Interviewer: The target is a bacterial DUF1801 domain-containing protein, with this sequence: MNEDIQSYINKYSNEIIQLFTDLRKLVVDSVSQTVDEKLWAKLPSYYIEDRFIRIIPFKDHINVEAKAVVQYRAELKEFKITPKGMLQIYINQNIPKDILTLIFKETLLG

The starting minibinder has this sequence: QDFDDEESYDRFVDIIEPYYEDGELDQVKERVKWAKKNVSNKKKFIKSLEKLGKYPGFKELIKIVQ

This is the structural model for those sequences.
């Protein structure tokens, strides 16, 4: 994990740190290509060329910005999706790993 | 993602708006301070920020960029 991102996430609760770490691993593991990890606007961001995913922590949830989220609304019924198409995952929810793997792959490789 | 065109400014605003909606104004201010240091076209960025004009504290927020 990038040191700047590690320092950034360490300010959050243990529950958010764990959820972030799990989501980060899933992003990196969704593709075989190298994913460039950096801060953009002080937000954890993951790139292949100009295609990106952002993992945006709040106090009790994480917003996931990935272009392909809106194409999987039916599979994501138990989660909230913001008006701008970001997936919200709360600390008391299980990560939908199979669907997110597809979303992350399609977003980064699109 | 570069911070050099209207699309990137609008995306920035769309990403930080949920912090505003949750009342985390300090999170919004921190990122707007980053944006001031990194923006290529201040005038166009200010225009994108006007989307947030409906929220309390917007006058203070816009002063950060000015």
């Amino acid at each position: 994990m990038n040191e700047d991102i590690q320092s950034y996430i360490n300010k959050y609760s243990n529950e958010i740190i764990q959820l972030f770490t799990d989501l980060r691993k899933l992003v990196v593991d969704s593709v075989s290509q190298t994913v460039d990890e950096k801060l953009w606007a002080k937000l954890p961001s993951y790139y292949i060329e100009d295609r990106f995913i952002r993992i945006i922590p709040f106090k009790d949830h994480i917003n996931v910005e990935a272009k392909a989220v809106v194409q999987y609304r039916a599979e994501l019924k138990e989660f909230k999706i913001t008006p701008k198409g970001m997936l919200q995952i709360y600390i008391n929810q299980n990560i939908p790993k199979d669907i997110l793997t597809l979303i992350f792959k399609e977003t980064l490789l699109g | 993602q570069d911070f050099d065109d209207e699309e990137s400014y609008d995306r920035f605003v769309d990403i930080i708006e949920p912090y505003y909606e949750d009342g985390e104004l300090d999170q919004v201010k921190e990122r707007v301070k980053w944006a001031k240091k990194n923006v290529s076209n201040k005038k166009k960025f200010i225009k994108s920020l006007e989307k947030l004009g409906k929220y309390p504290g917007f006058k203070e927020l816009i002063k950060i960029v000015q």

Designer: All structures and binding effects here are predictions from computer-modelled interfaces, not measurements.

Interviewer: What happens with F to H at position 3 together with E to S at position 30?

Designer: Predicted binding is much weaker. The binder's F3, in its opening loop, rests against the target's W40, and histidine loses that contact. In helix 2, serine hydrogen-bonds to the target's K42 but gives up glutamate's salt bridge and packing. Either loss could matter, and the starting design remains the reference.

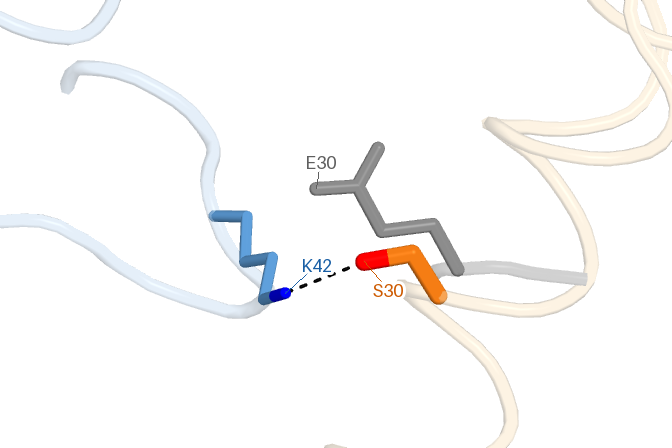
The E to S mutation at position 30 beside the target's K42, with the old side chain gray, the new one orange and target residues blue. Throughout, dashed lines are the polar contacts of just the one model drawn; some don't hold up in repeat predictions, and the text doesn't count them.

Interviewer: And E to H at position 30 alone?

Designer: Predicted affinity falls. Histidine makes no lasting contact with the target, and the binder's neighboring R31 loses some of its hold on A41 and K42. A negative charge probably suits this spot beside a lysine.

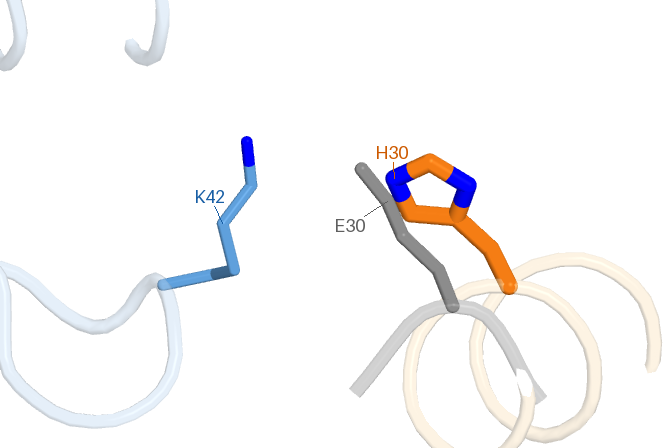
The E to H mutation at position 30, with the target's K42.

Interviewer: What about Q to R at position 27?

Designer: It is computed to be strongly unfavorable. The glutamine, in helix 2, only grazes the target's Y12. With arginine the complex cannot be modelled reliably, so there are no new contacts to interpret. Repulsion from the target's nearby K11 is one possibility.

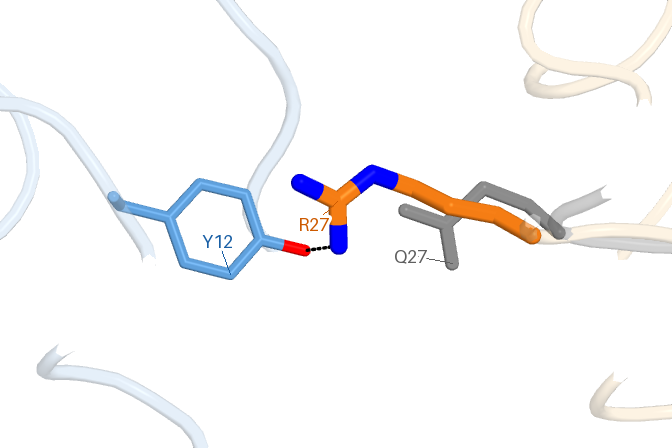
The Q to R mutation at position 27, with the target's Y12.

Interviewer: How about D to S at position 2 with D to A at position 22?

Designer: This mutant is predicted to bind more tightly and becomes the reference. Position 2 brushes the target's W40 before and after. In helix 1, alanine keeps the aspartate's contact with the target's F58, and the binder's E24 now reaches F58 and K59, hydrogen-bonding to the K59 backbone. A small nonpolar group may suit that aromatic ring better than a charge does, though neither mutation can be credited separately.

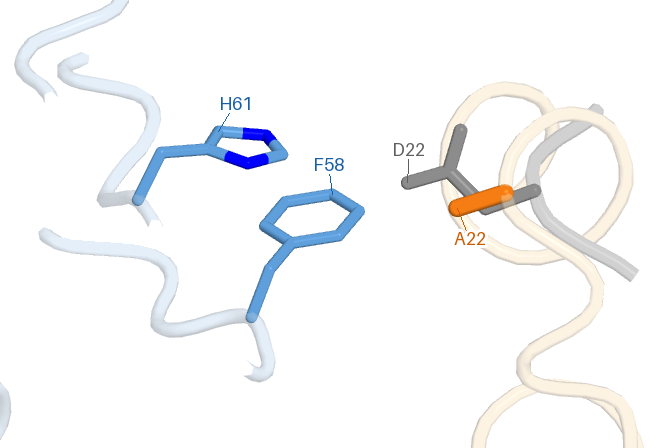
The D to A mutation at position 22, with the target's F58 and H61.

Interviewer: What does A to Y at position 22 do?

Designer: Predicted affinity falls sharply. Tyrosine still meets the target's F58 and adds packing and a hydrogen bond with H61. However, the binder's E24 loses its contact with F58 and its bond to the K59 backbone. The bulky ring seems to displace more useful interactions than it supplies, so alanine stays.

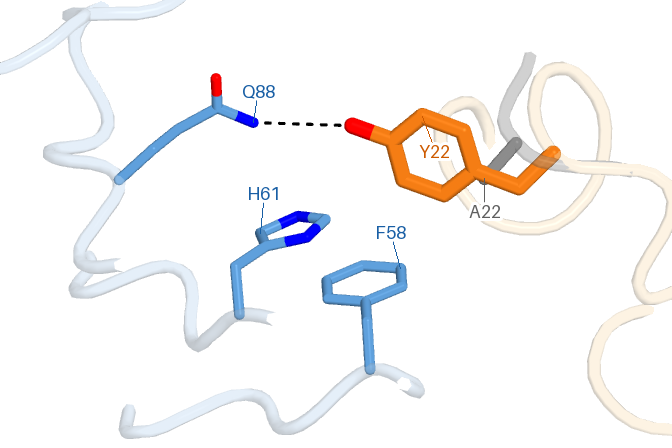
The A to Y mutation at position 22, with the target's F58, H61 and Q88.

Interviewer: And R to V at position 31?

Designer: That makes a far poorer predicted binder. From helix 2, arginine hydrogen-bonds to the target's Y8 and the backbone of A41 and K42, while lying against K42 and L43. The valine mutant yields no trustworthy bound structure. Its short side chain cannot donate hydrogen bonds, so an anchor is probably gone.

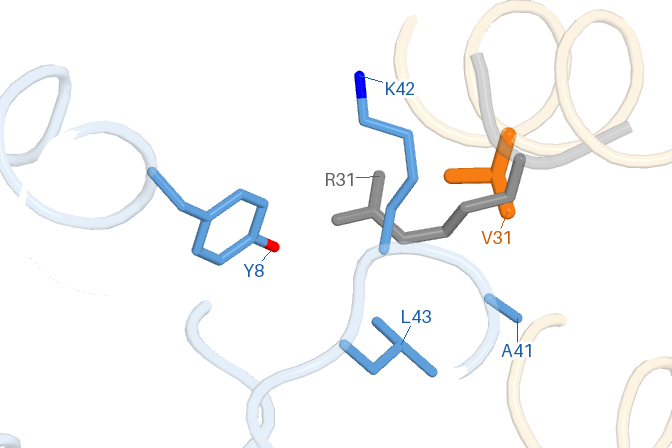
The R to V mutation at position 31, with the target's Y8, A41, K42 and L43.

Interviewer: What comes of P to D at position 18?

Designer: Predicted binding is stronger, and this mutant is the new reference. Aspartate keeps proline's contact with the target's F58 and adds a hydrogen bond to N63. The binder's R11 gains a salt bridge to the target's E65, while its I15 leaves R54 and E65. The new polar contacts may explain the gain, and removing a proline might also relax helix 1.

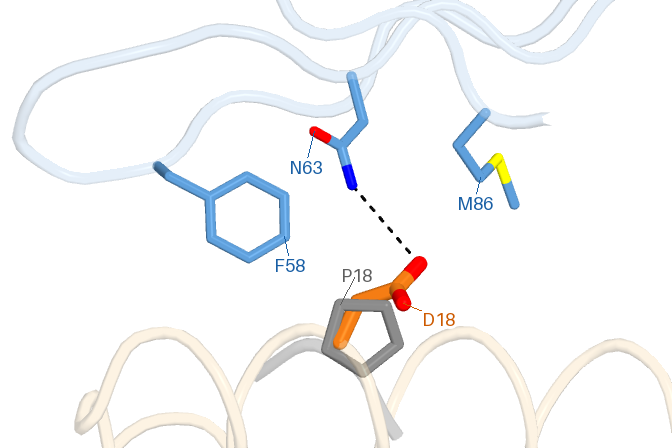
The P to D mutation at position 18, with the target's F58, N63 and M86.

Interviewer: Suppose D to F at position 18 is combined with A to L at position 22?

Designer: The pair is predicted to bind much more weakly. Phenylalanine lies against the target's F58, T82 and M86 but gives up the N63 hydrogen bond, and leucine touches F58 and H61. Meanwhile the binder's Y19 loses the target's I56, and its E24 loses F58. Crowding would fit the tyrosine result at 22, but I cannot divide the blame.

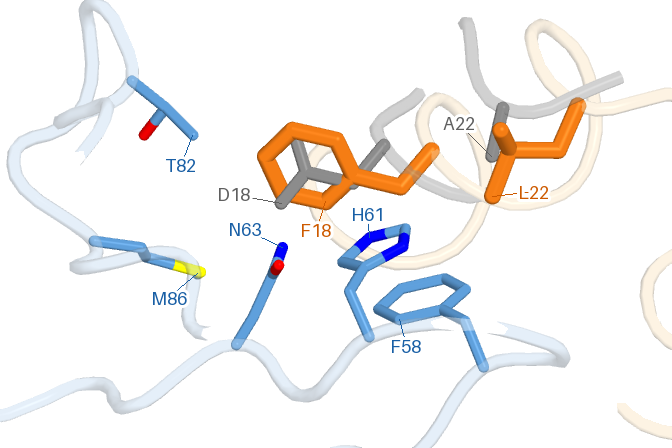
The D to F mutation at position 18 and A to L at position 22, with the target's F58, H61, N63, T82 and M86.

Interviewer: What about F to Y at position 12?

Designer: Predicted affinity is essentially unchanged. In helix 1, phenylalanine contacts the target's A41, and tyrosine extends that to W40 and L43. The binder's D18 loses its bond to N63, so gains and losses may cancel. The reference keeps phenylalanine.

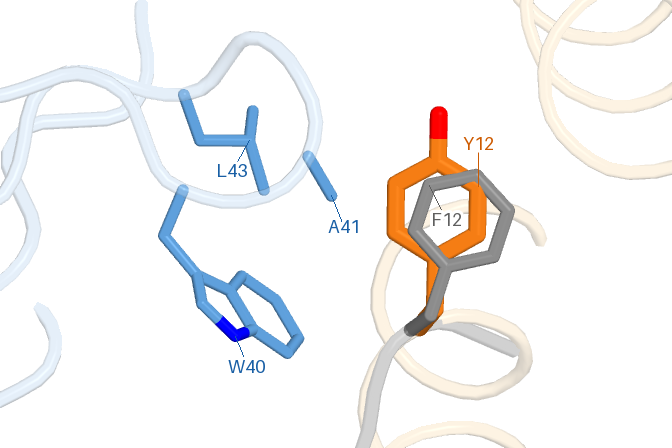
The F to Y mutation at position 12, with the target's W40, A41 and L43.

Interviewer: And E to Q at position 24?

Designer: It is computed to be neutral, so glutamate stays. From the loop after helix 1, both side chains nestle against the target's F58 and K59, and the hydrogen bond to the K59 backbone persists. The negative charge appears dispensable.

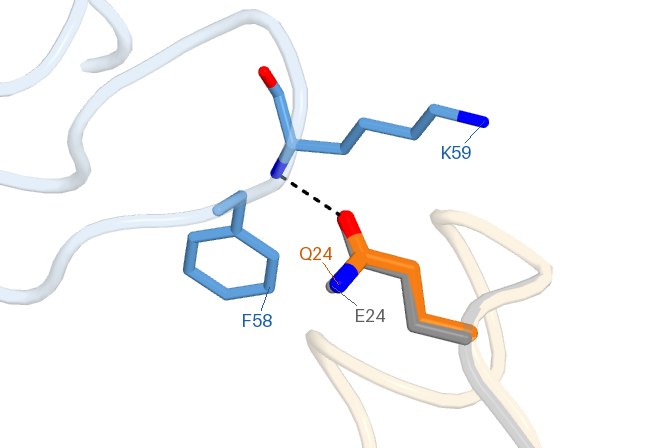
The E to Q mutation at position 24, with the target's F58 and K59.

Interviewer: How does E to R at position 24 compare?

Designer: Predicted binding is far weaker. Arginine loses the target's F58 and K59, and the binder's Y19 loses its hydrogen bond to the P57 backbone. A long, positive side chain is probably ill suited to a site beside a lysine.

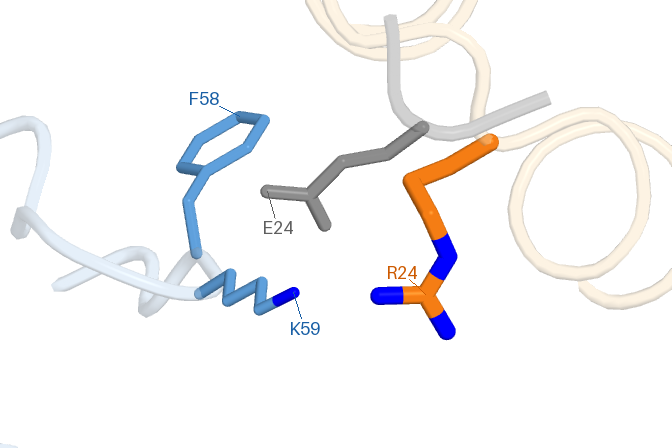
The E to R mutation at position 24, with the target's F58 and K59.

Interviewer: What happens with Q to E at position 27?

Designer: Predicted affinity holds about level, and the mutation is not kept. Glutamate replaces a glancing contact with the target's Y12 with a salt bridge to its K11. That fits the idea that arginine is repelled here, although the new ion pair may barely repay the cost of shedding water.

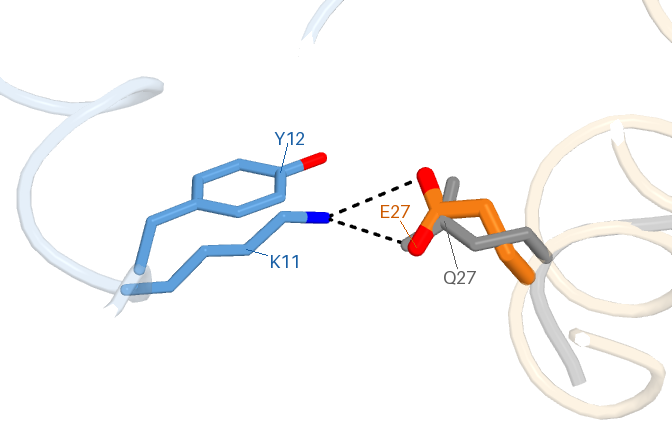
The Q to E mutation at position 27, with the target's K11 and Y12.

Interviewer: And E to M at position 24?

Designer: This is a poorer predicted binder. Methionine preserves the packing with the target's F58 and K59 but lacks the hydrogen bond to the K59 backbone. Since glutamine keeps that bond at no cost, the bond looks like the important feature.

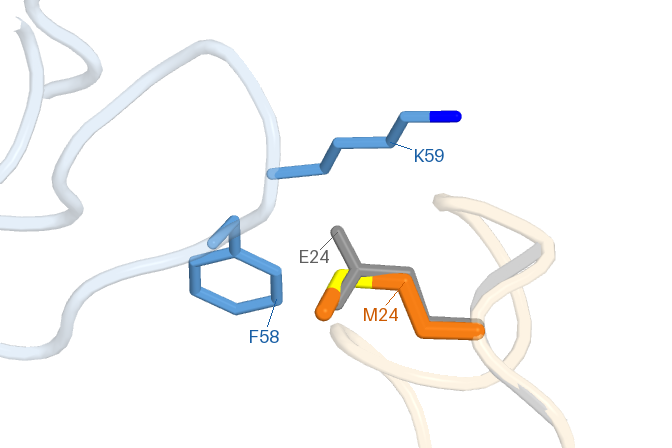
The E to M mutation at position 24, with the target's F58 and K59.

Interviewer: What does K to L at position 44 do?

Designer: Predicted affinity rises, making this mutant the reference. Neither side chain, in helix 3, has any persistent contact with the target, so the interface does not explain the gain. An effect on the binder's own fold is conceivable.

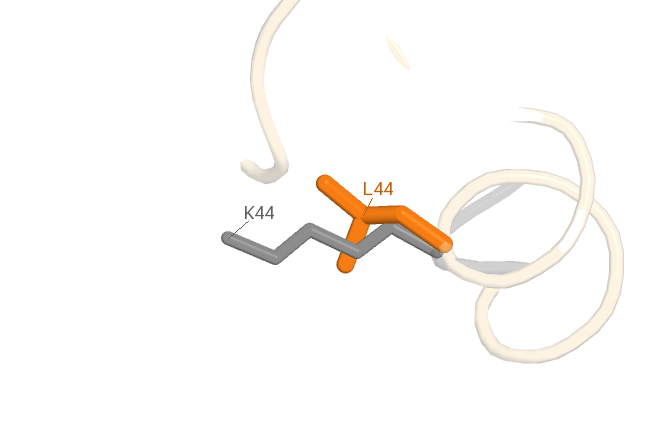
The K to L mutation at position 44, with no target residue close enough to draw.

Interviewer: How about I to L at position 16?

Designer: Predicted binding is about the same, and isoleucine stays. This helix 1 position does not engage the target in either form, and the two side chains are similar in size and hydrophobicity.

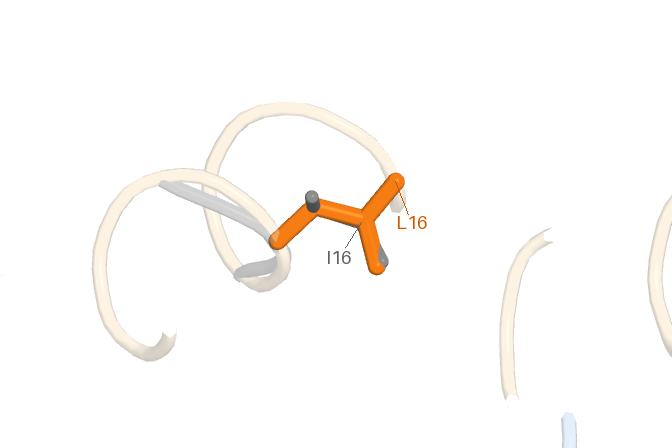
The I to L mutation at position 16, with no target residue close enough to draw.

Interviewer: What about F to Y at position 12 in the present reference?

Designer: Again it is computed to be neutral and is not carried forward. Tyrosine adds the target's W40 to the existing A41 contact, while the binder's Y19 slips off I56. Either ring seems acceptable.

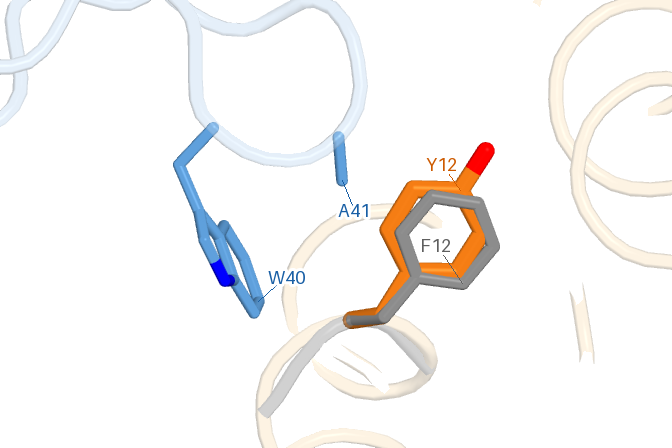
The F to Y mutation at position 12, with the target's W40 and A41.

Interviewer: And F to H at position 58 of the binder?

Designer: There is no appreciable change in predicted affinity, so the reference stands. This position is in helix 4, where neither ring makes sustained contact with the target.

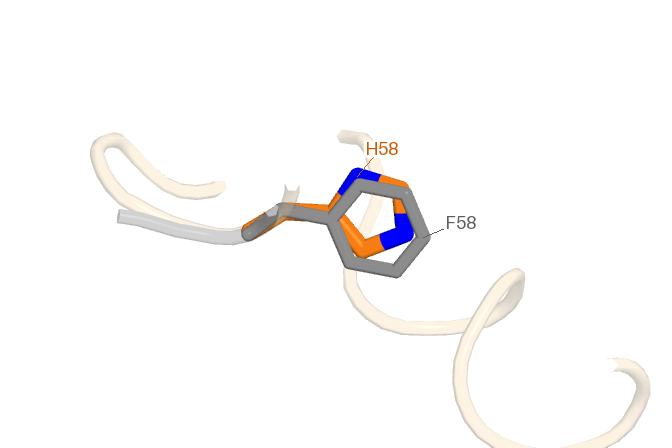
The F to H mutation at binder position 58, with no target residue close enough to draw.

Interviewer: What comes of F to Y at position 3?

Designer: The mutant is predicted to bind more weakly. Phenylalanine touches the target's W40 and A41, whereas tyrosine keeps only W40, and the binder's D18 loses its bond to N63. This spot may prefer a wholly nonpolar ring, which would also fit histidine's loss of contact here.

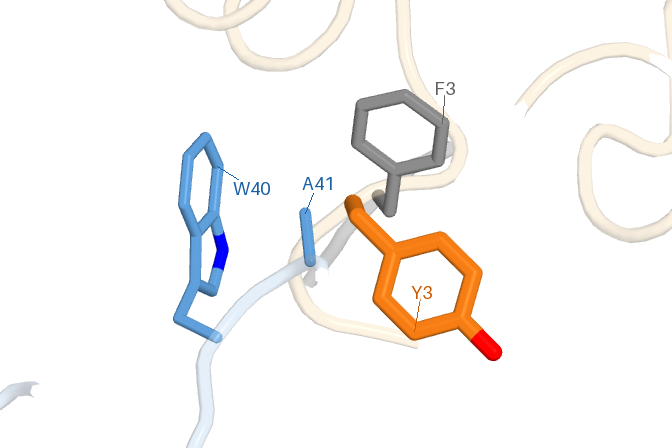
The F to Y mutation at position 3, with the target's W40 and A41.

Interviewer: And Q to E at position 27 in the present reference?

Designer: Predicted binding is again unchanged. Glutamate trades the faint contact with the target's Y12 for the salt bridge to its K11, with no evident benefit, so glutamine remains.

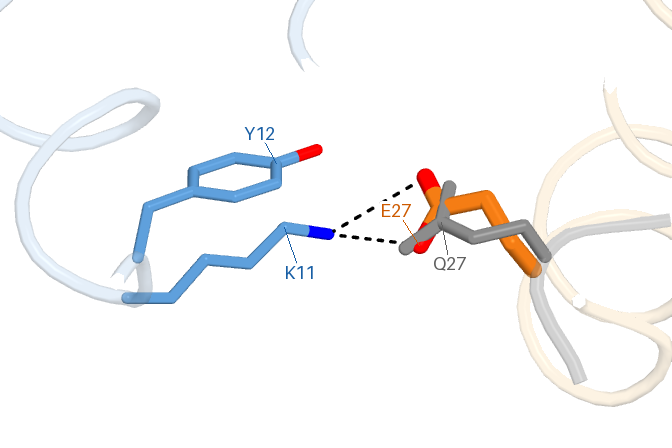
The Q to E mutation at position 27, with the target's K11 and Y12.

Interviewer: Which design is best overall?

Designer: The one with D to S at position 2, P to D at position 18, D to A at position 22 and K to L at position 44. It is a far better predicted binder than the starting design, and its interface is modelled with confidence. Its sequence is: QSFDDEESYDRFVDIIEDYYEAGELDQVKERVKWAKKNVSNKKLFIKSLEKLGKYPGFKELIKIVQ

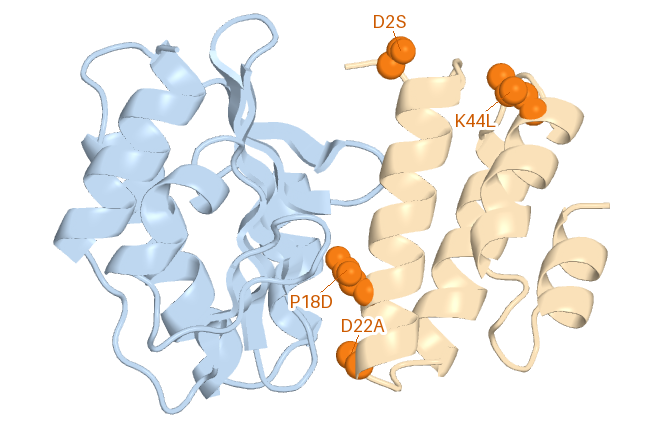
The whole final complex, with the target pale blue, the binder pale orange and side chains that differ from the start as orange spheres.

Interviewer: So what does this target want from a binder?

Designer: Around the target's W40, A41 and K42, the predictions favor aromatic side chains, supplied by the binder's F3, F12 and W34. Phenylalanine is preferred at 3, while tyrosine serves equally well at 12. They also favor arginine at 31, hydrogen-bonding to the target's Y8 and K42 backbone. Glutamate does better than histidine at 30, although its salt bridge is absent from the final model.

Around the target's F58, they favor aspartate at 18 to bond with N63, a small alanine at 22, and glutamate or glutamine at 24 to bond with the K59 backbone. The binder's I15 and Y19 cover the target's I56, and its R11 and D14 pair with the target's E65 and K84, though these binder positions are not tested by mutation. Leucine at 44 is favored for reasons the contacts leave open.

The predictions argue against bulk at 22, arginine at 24 or 27 near the target's lysines, and giving up the hydrogen bonds at 24 or 31. Extra contacts are not enough in these models, particularly when they come at the expense of existing ones.